# A minibinder for a Planctomycetota PDDEXK-like protein

The target is a putative exodeoxyribonuclease 8 PDDEXK-like domain-containing protein from Planctomycetota, possibly a single domain of it: MRIDYFSPASGGGIVDLKTCDDLTYFEADARRYGYAHQLAFYRAVLAVARGGELFPVHLIAIEKKPPFRCGVWRFHDDALASAQRENEAAIARLRECQSRDQWPSGYEEARVFDFI

The starting binder has 73 residues: SKLEDKAIKEIAKLLAKMFKAGGGSLDIDLVLEALSKVSKILNKADAKGPDADEDEVVREVEAVGNEYVEKAQ

Computed backbone of the complex, before any changes:
């Protein structure tokens, strides 16, 4: 079971509860699974519903196995803002592909490695 | 397992209640204290293995919730 967020009754806040196998790797898991982008999206949706207010976001993880360690994180506002901008850019690209009925892969031409 | 799933649901309820009691914010130190007690309950239940009383575990986690909701007010 995944509990993605709580809609606040007053004072505002998003809390997301995730499970993991090993809390030691949770921050890497959060990056790989895009939790910042997921939570920035939820925050943006709630902001529209609540008159523009941007809620603080906390992420809580509990291990599914002994020793059942738990951790709590708050997302920095700058990180959520960056993820929101990336979400908006991705949506804009999707809308452009839909409007053109063109779905380029991005690999239509040969590419050059330009870093060492 | 079904016990871990039930415990996760109770943790979610605990956090929601603490969040409301705290006026829409979470006191991180109180949350960590509550979750530490929940972790101890789960480890005790795990030590019993299949004989663990799931309803008792749920009640114990709920009692932690009641304690920390009061503290968050």
């Amino acid at each position: 079971m995944r509990i993605d967020y709580f809609s606040p009754a007053s004072g505002g806040g998003i809390v997301d509860l995730k499970t993991c196998d090993d809390l030691t790797y949770f921050e890497a898991d959060a990056r790989r699974y895009g939790y910042a982008h997921q939570l920035a999206f939820y925050r943006a949706v709630l902001a529209v519903a609540r008159g523009g207010e941007l809620f603080p976001v906390h992420l809580i993880a509990i291990e599914k196995k002994p020793p059942f360690r738990c951790g709590v994180w708050r997302f920095h506002d700058d990180a959520l803002a960056s993820a929101q901008r990336e979400n908006e850019a991705a949506i804009a690209r999707l809308r452009e592909c839909q409007s053109r009925d063109q779905w380029p892969s991005g690999y239509e031409e040969a590419r050059v490695f330009d870093f060492i | 397992s079904k016990l871990e799933d039930k415990a996760i649901k109770e943790i979610a309820k605990l956090l929601a209640k603490m969040f409301k009691a705290g006026g829409g914010s979470l006191d991180i130190d109180l949350v960590l204290e509550a979750l530490s007690k929940v972790s101890k309950i789960l480890n005790k239940a795990d030590a019993k293995g299949p004989d663990a009383d799931e309803d008792e575990v749920v009640r114990e986690v709920e009692a932690v919730g009641n304690e920390y909701v009061e503290k968050a007010q």

The site is a stretch of target strands, including V15, H58, I60, C70 and V72, together with the loop from K64 to R69. The binder meets it with helix 1, helix 2 and the loop between them. However plausible they look, all structures and binding effects here are computed, not measured.

Each step mutates the current lead, the best design so far, which at first is the starting binder. Mutations always refer to binder residues.

## The two helices on the target's strands and loop

Step 1 is I8->L/L15->S. In helix 1, I8 rests on the target's T19 and L15 on its I60. Against the target, this form is predicted to perform worse than the current lead. The model cannot place it reliably. Serine gives up a hydrophobic contact and leucine changes the shape of another, but their effects cannot be separated.

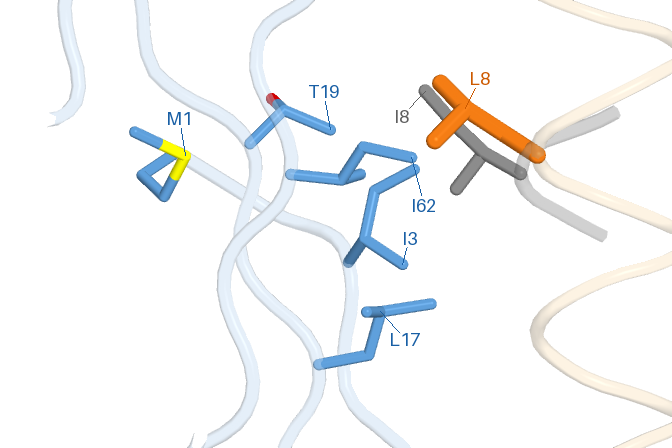
I8->L near target M1, I3, L17, T19 and I62, with the old side chain in gray, the new one in orange and target residues in blue. Here and below, any dashes link polar atoms that lie close in one sampled model; the text counts only contacts that most of the models share.

Step 2, D46->A, changes a helix 2 residue that lies against the target's P66. For binding, the mutation is predicted to be neutral, and the lead stays. Alanine still touches P66, which suggests that the contact does not need the carboxylate.

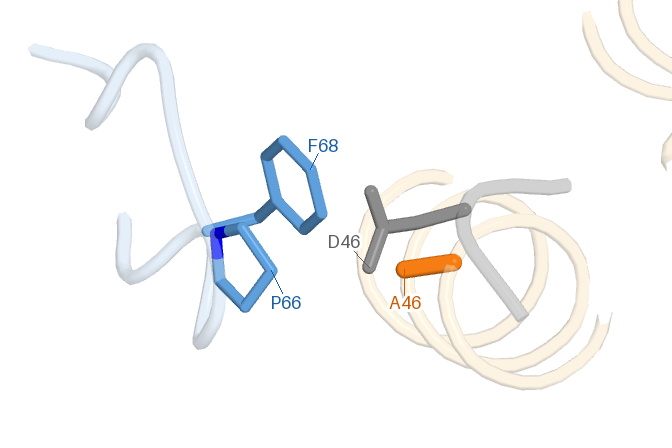
D46->A beside target P66 and F68.

Step 3 is L35->I, where helix 2 covers the target's C70. The computed consequence for complex formation is a loss, and no dependable bound arrangement emerges. Isoleucine is the same size as leucine but branches at the beta carbon, next to the backbone, so it may fit this surface or the helix less well.

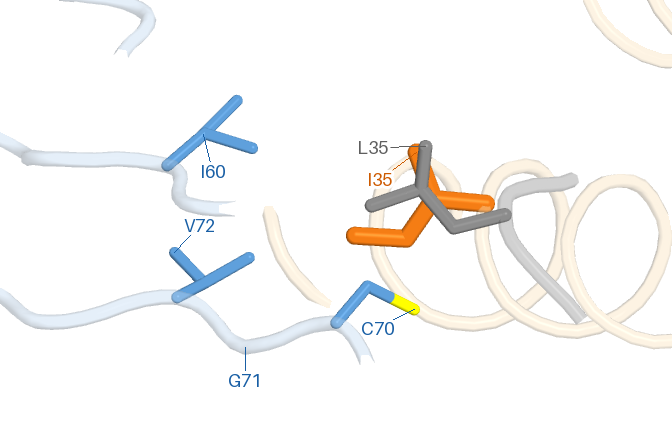
L35->I with target I60, C70, G71 and V72.

Step 4 is S39->W. This helix 2 serine hydrogen-bonds to the backbone of the target's P67 and F68. The predicted effect is strongly unfavorable, and the binder's position becomes uncertain. Tryptophan removes the hydroxyl and probably cannot fit where the helix runs so close to the target loop.

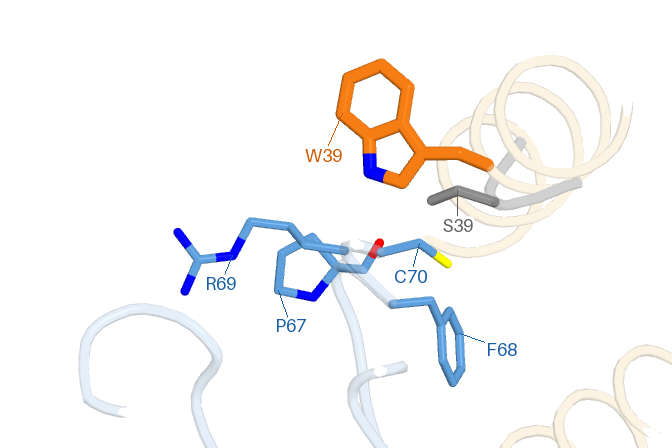
S39->W beside target P67, F68, R69 and C70.

## Around the target's V15, H58, I60 and V72

Step 5, I28->V, shortens a helix 2 side chain that contacts the target's V72. The valine form is predicted to perform better than the current lead and replaces it. V28 keeps the V72 contact, and the binder's L15 now also reaches the target's L17. Losing a methyl group may let the helices settle more snugly on the strands.

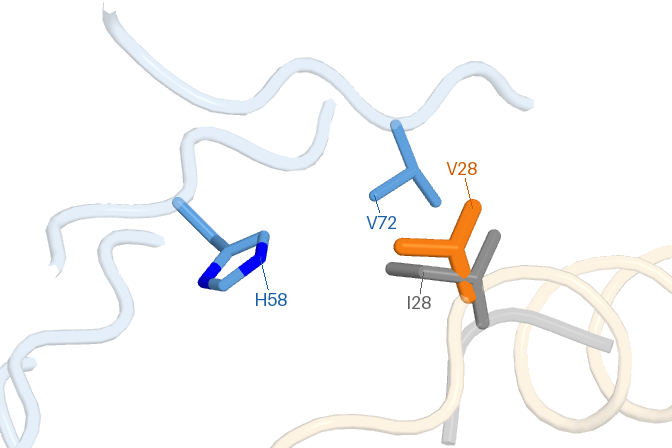
I28->V near target H58 and V72.

Step 6 is L26->Y, in the binder's loop, where leucine lies against the target's V15 and H58. For binding, it is expected to be highly detrimental. Tyrosine keeps both neighbors and adds a hydrogen bond to H58, so the contacts do not explain the result. The larger ring may be hard to accommodate.

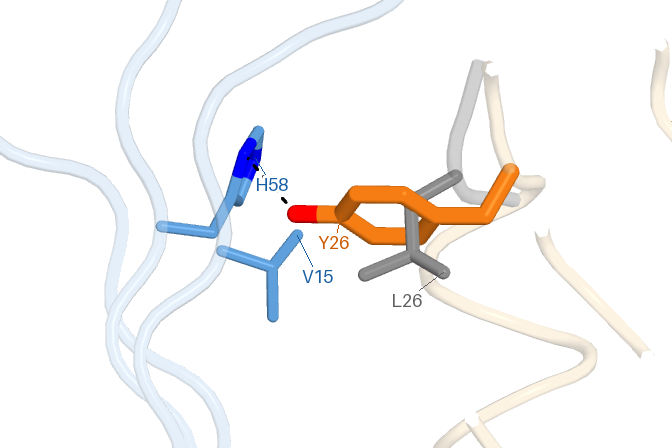
L26->Y with target V15 and H58, the old binder laid onto the new pose.

Step 7 is L15->I/D46->A. L15 contacts the target's L17 and I60, while D46 now lies against its P66 and F68. The modelled consequence is a gain, and both mutations join V28 in the lead. I15 keeps the same partners, whereas A46 only grazes the loop. Since D46->A was neutral on an earlier lead, a better fit by isoleucine is the likelier cause, although L15->I is never tested alone.

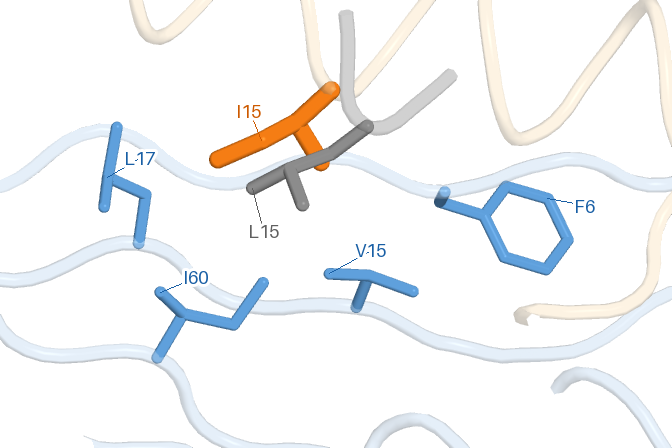
L15->I among target F6, V15, L17 and I60.

Step 8, F19->H, changes a helix 1 ring that in this lead touches the target's S7, G13 and V15. The predicted effect on binding is neutral, so F19 stays. Histidine holds the same contacts and hydrogen-bonds to S7. That bond may offset the cost of partly burying a more polar ring.

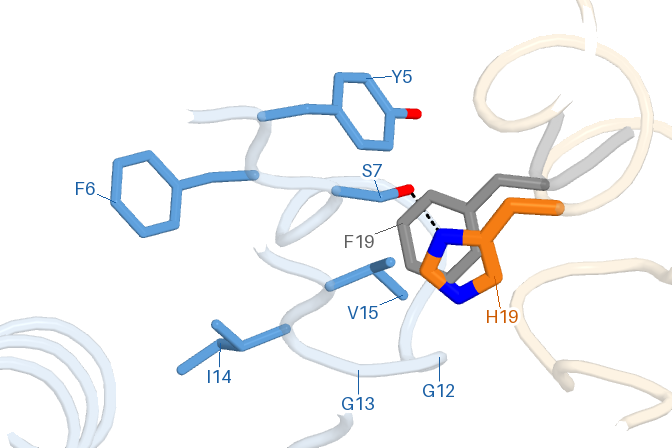
F19->H near target Y5, F6, S7, G12, G13 and V15.

## The target's P67–F68 loop

Step 9 is S39->I/L42->I, both in helix 2. S39 bonds to the backbone of the target's P67 and F68, and L42 leans on F68. This form is predicted to perform far worse than the current lead, and it finds no convincing placement. As in step 4, a bulkier residue without a hydroxyl replaces the serine. That could be enough, but L42->I may also contribute.

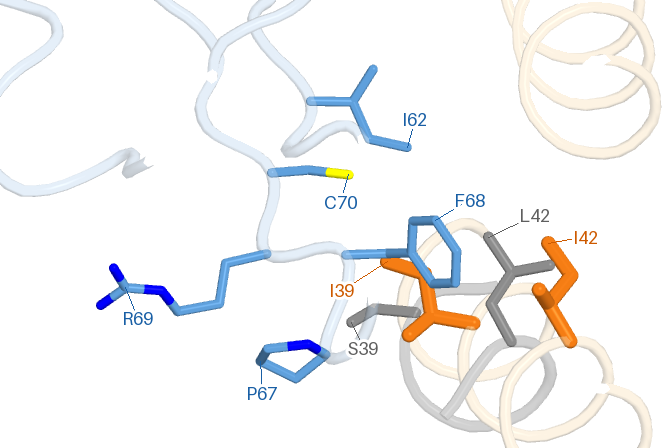
S39->I/L42->I with target I62, P67, F68, R69 and C70.

Step 10, I15->V/S39->I, combines the same change at the loop-binding serine with a shorter residue where I15 meets the target's L17 and I60. For binding, the pair is predicted to be severely detrimental, and again the complex is poorly defined. Every replacement of S39 has accompanied a large loss, which points to the serine and leaves the effect of V15 in the binder unknown.

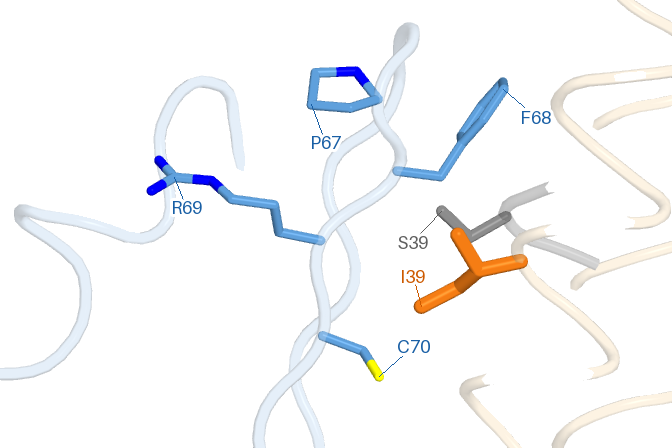
S39->I against target P67, F68, R69 and C70.

## The binder's hydrophobic face

Step 11 is V28->L, at the helix 2 contact with the target's V72. Its computed consequence for complex formation is a loss. Leucine touches the target's H58 as well as V72, but the binder's I15 loses the target's L17. That contact appeared when position 28 shrank in step 5, so extra bulk here plausibly holds helix 1 away from the strands.

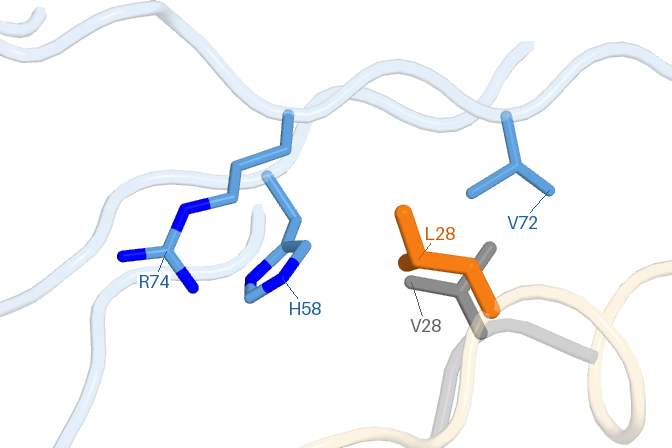
V28->L near target H58, V72 and R74.

Step 12, L35->V, returns to the helix 2 leucine over the target's C70. The predicted effect is very unfavorable. Valine still touches C70, so keeping a contact does not guarantee a good fit. Both beta-branched replacements fare poorly, suggesting that this spot needs leucine's reach and shape, or its greater comfort in a helix.

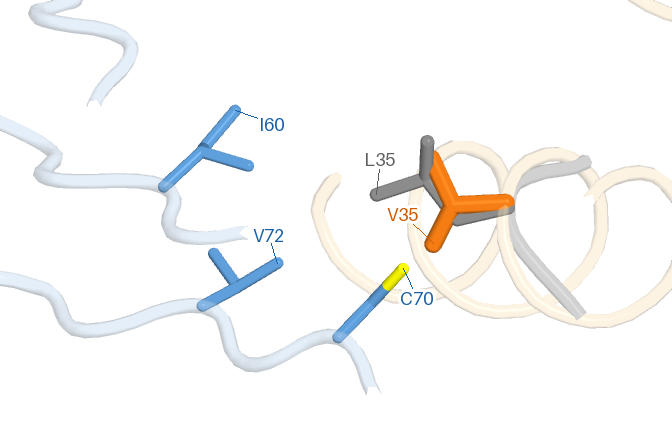
L35->V with target I60, C70 and V72.

Step 13 is I8->S, where helix 1 rests on the target's T19. The serine form is predicted to perform much worse than the current lead. S8 only brushes the target's M1, I3 and T19, and the binder's I15 again loses the target's L17. A small polar residue probably leaves too little hydrophobic surface to seat this part of the helix.

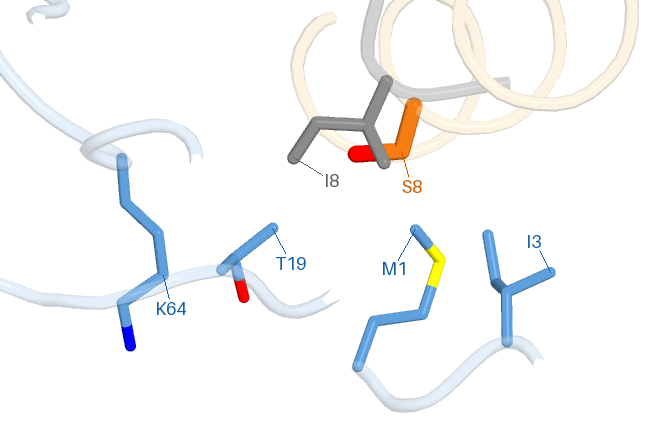
I8->S near target M1, I3, T19 and K64.

Step 14 tries L26->Y on the newer lead, whose loop leucine still contacts the target's V15 and H58. For binding, it is once more expected to be highly detrimental. Tyrosine now leaves V15, touches the target's G12, P56 and H58, and hydrogen-bonds to the G13 backbone. Meanwhile the binder's I15 loses the target's L17, and its F19 loses G13. In neither attempt does a new hydrogen bond appear to make up for the ring's awkward fit.

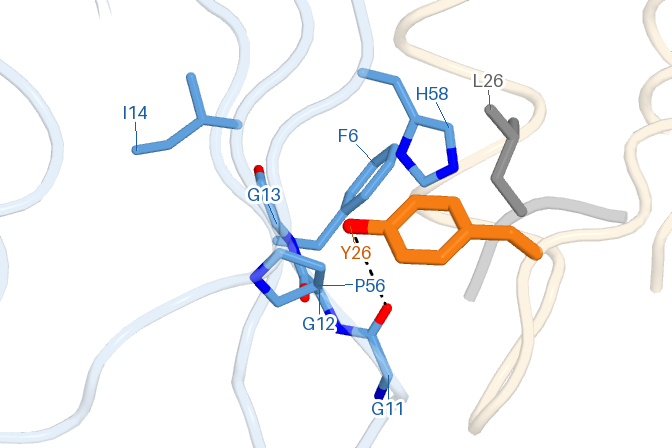
L26->Y near target G12, G13, P56 and H58.

## Along helix 1

Step 15, E4->I, changes a residue near the binder's N terminus that lies against the target's F68. The modelled consequence is a gain, and I4 joins the lead. It contacts both F68 and the target's K64. Further along the helix, I8 gains the target's K64, A12 gains M1 and I15 gains I3. A hydrophobic side chain likely suits the phenyl ring and the lysine's carbon chain better than glutamate does, helping the whole helix to seat.

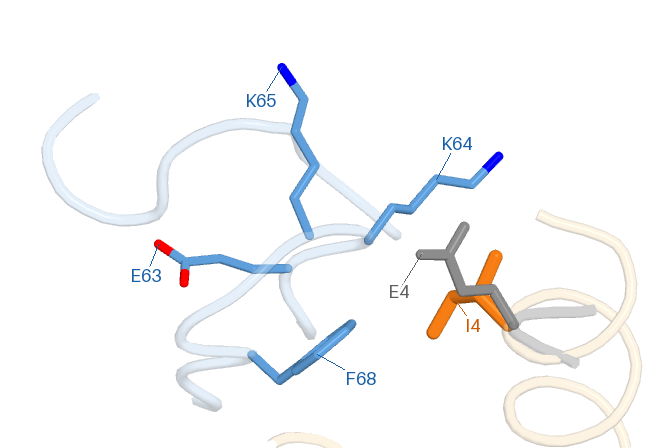
E4->I with target E63, K64, K65 and F68.

Step 16 is A16->G, at an alanine that in this lead only skims the target's I3. The predicted effect is unfavorable for binding. Glycine makes no lasting target contact, and the binder's A12, I15 and F19 lose the target's M1, I3 and D4, respectively. Glycine's flexibility may loosen the helix that presents these residues.

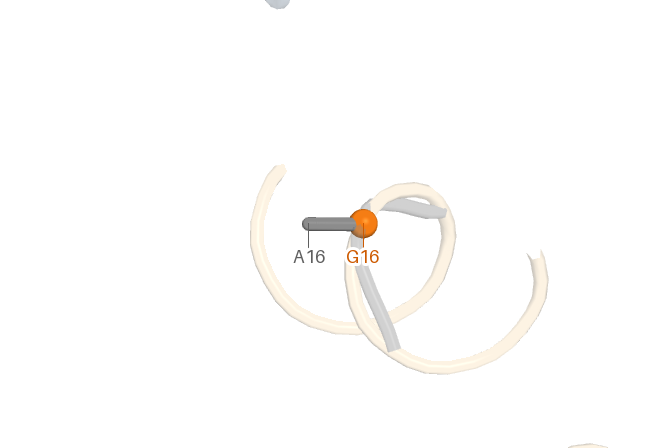
A16->G, with the old binder laid onto the new pose and no target residue close enough to be drawn.

Step 17, I11->V, trims a side chain in marginal contact with the target's L17 and I62. The valine form is predicted to perform on a par with the current lead, so I11 stays. V11 brushes the same residues, suggesting that the missing methyl group contributes little.

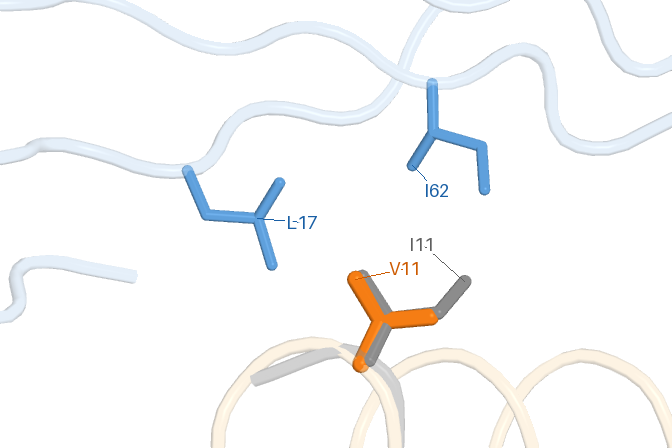
I11->V near target L17 and I62.

## The whole interface

The best design overall is the lead from step 15, carrying E4->I/L15->I/I28->V/D46->A. It is predicted to bind far better than the starting binder, with a confidently modelled interface.

Its sequence is: SKLIDKAIKEIAKLIAKMFKAGGGSLDVDLVLEALSKVSKILNKAAAKGPDADEDEVVREVEAVGNEYVEKAQ

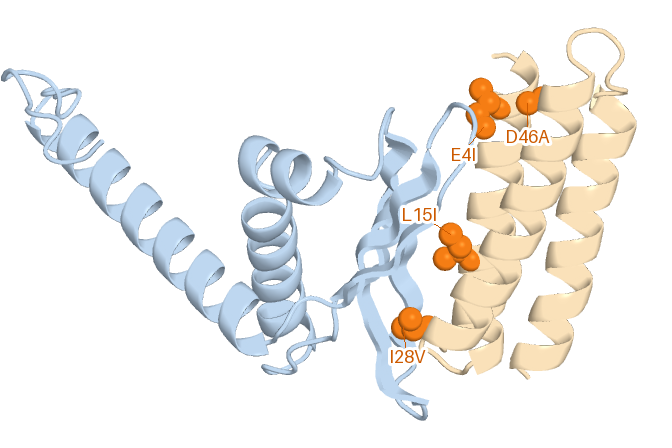
The final complex, with the target in pale blue, the binder in pale orange and the side chains that differ from the start as orange spheres.

The predictions favor a closely fitted hydrophobic face. On helix 1, that means isoleucine at 4 against the target's K64 and F68, at 8 against its T19 and K64, and probably at 15 against its I3, L17 and I60. Position 19 accepts phenylalanine or histidine by the target's G13 and V15, and position 16 prefers alanine to glycine.

The binder's loop favors leucine at 26, against the target's V15 and H58. Helix 2 favors a compact valine at 28 on the target's V72 and leucine at 35 on its C70. At 39, a small serine that hydrogen-bonds to the target's P67–F68 backbone appears central. The binder's L42 and N43 also hold that loop, though neither is tested alone, while positions 11 and 46 tolerate the smaller residues tried.

The changes to avoid, by these predictions, are serine at 8, glycine at 16, tyrosine at 26, anything bulkier than valine at 28, beta branching at 35 and a large side chain in place of S39.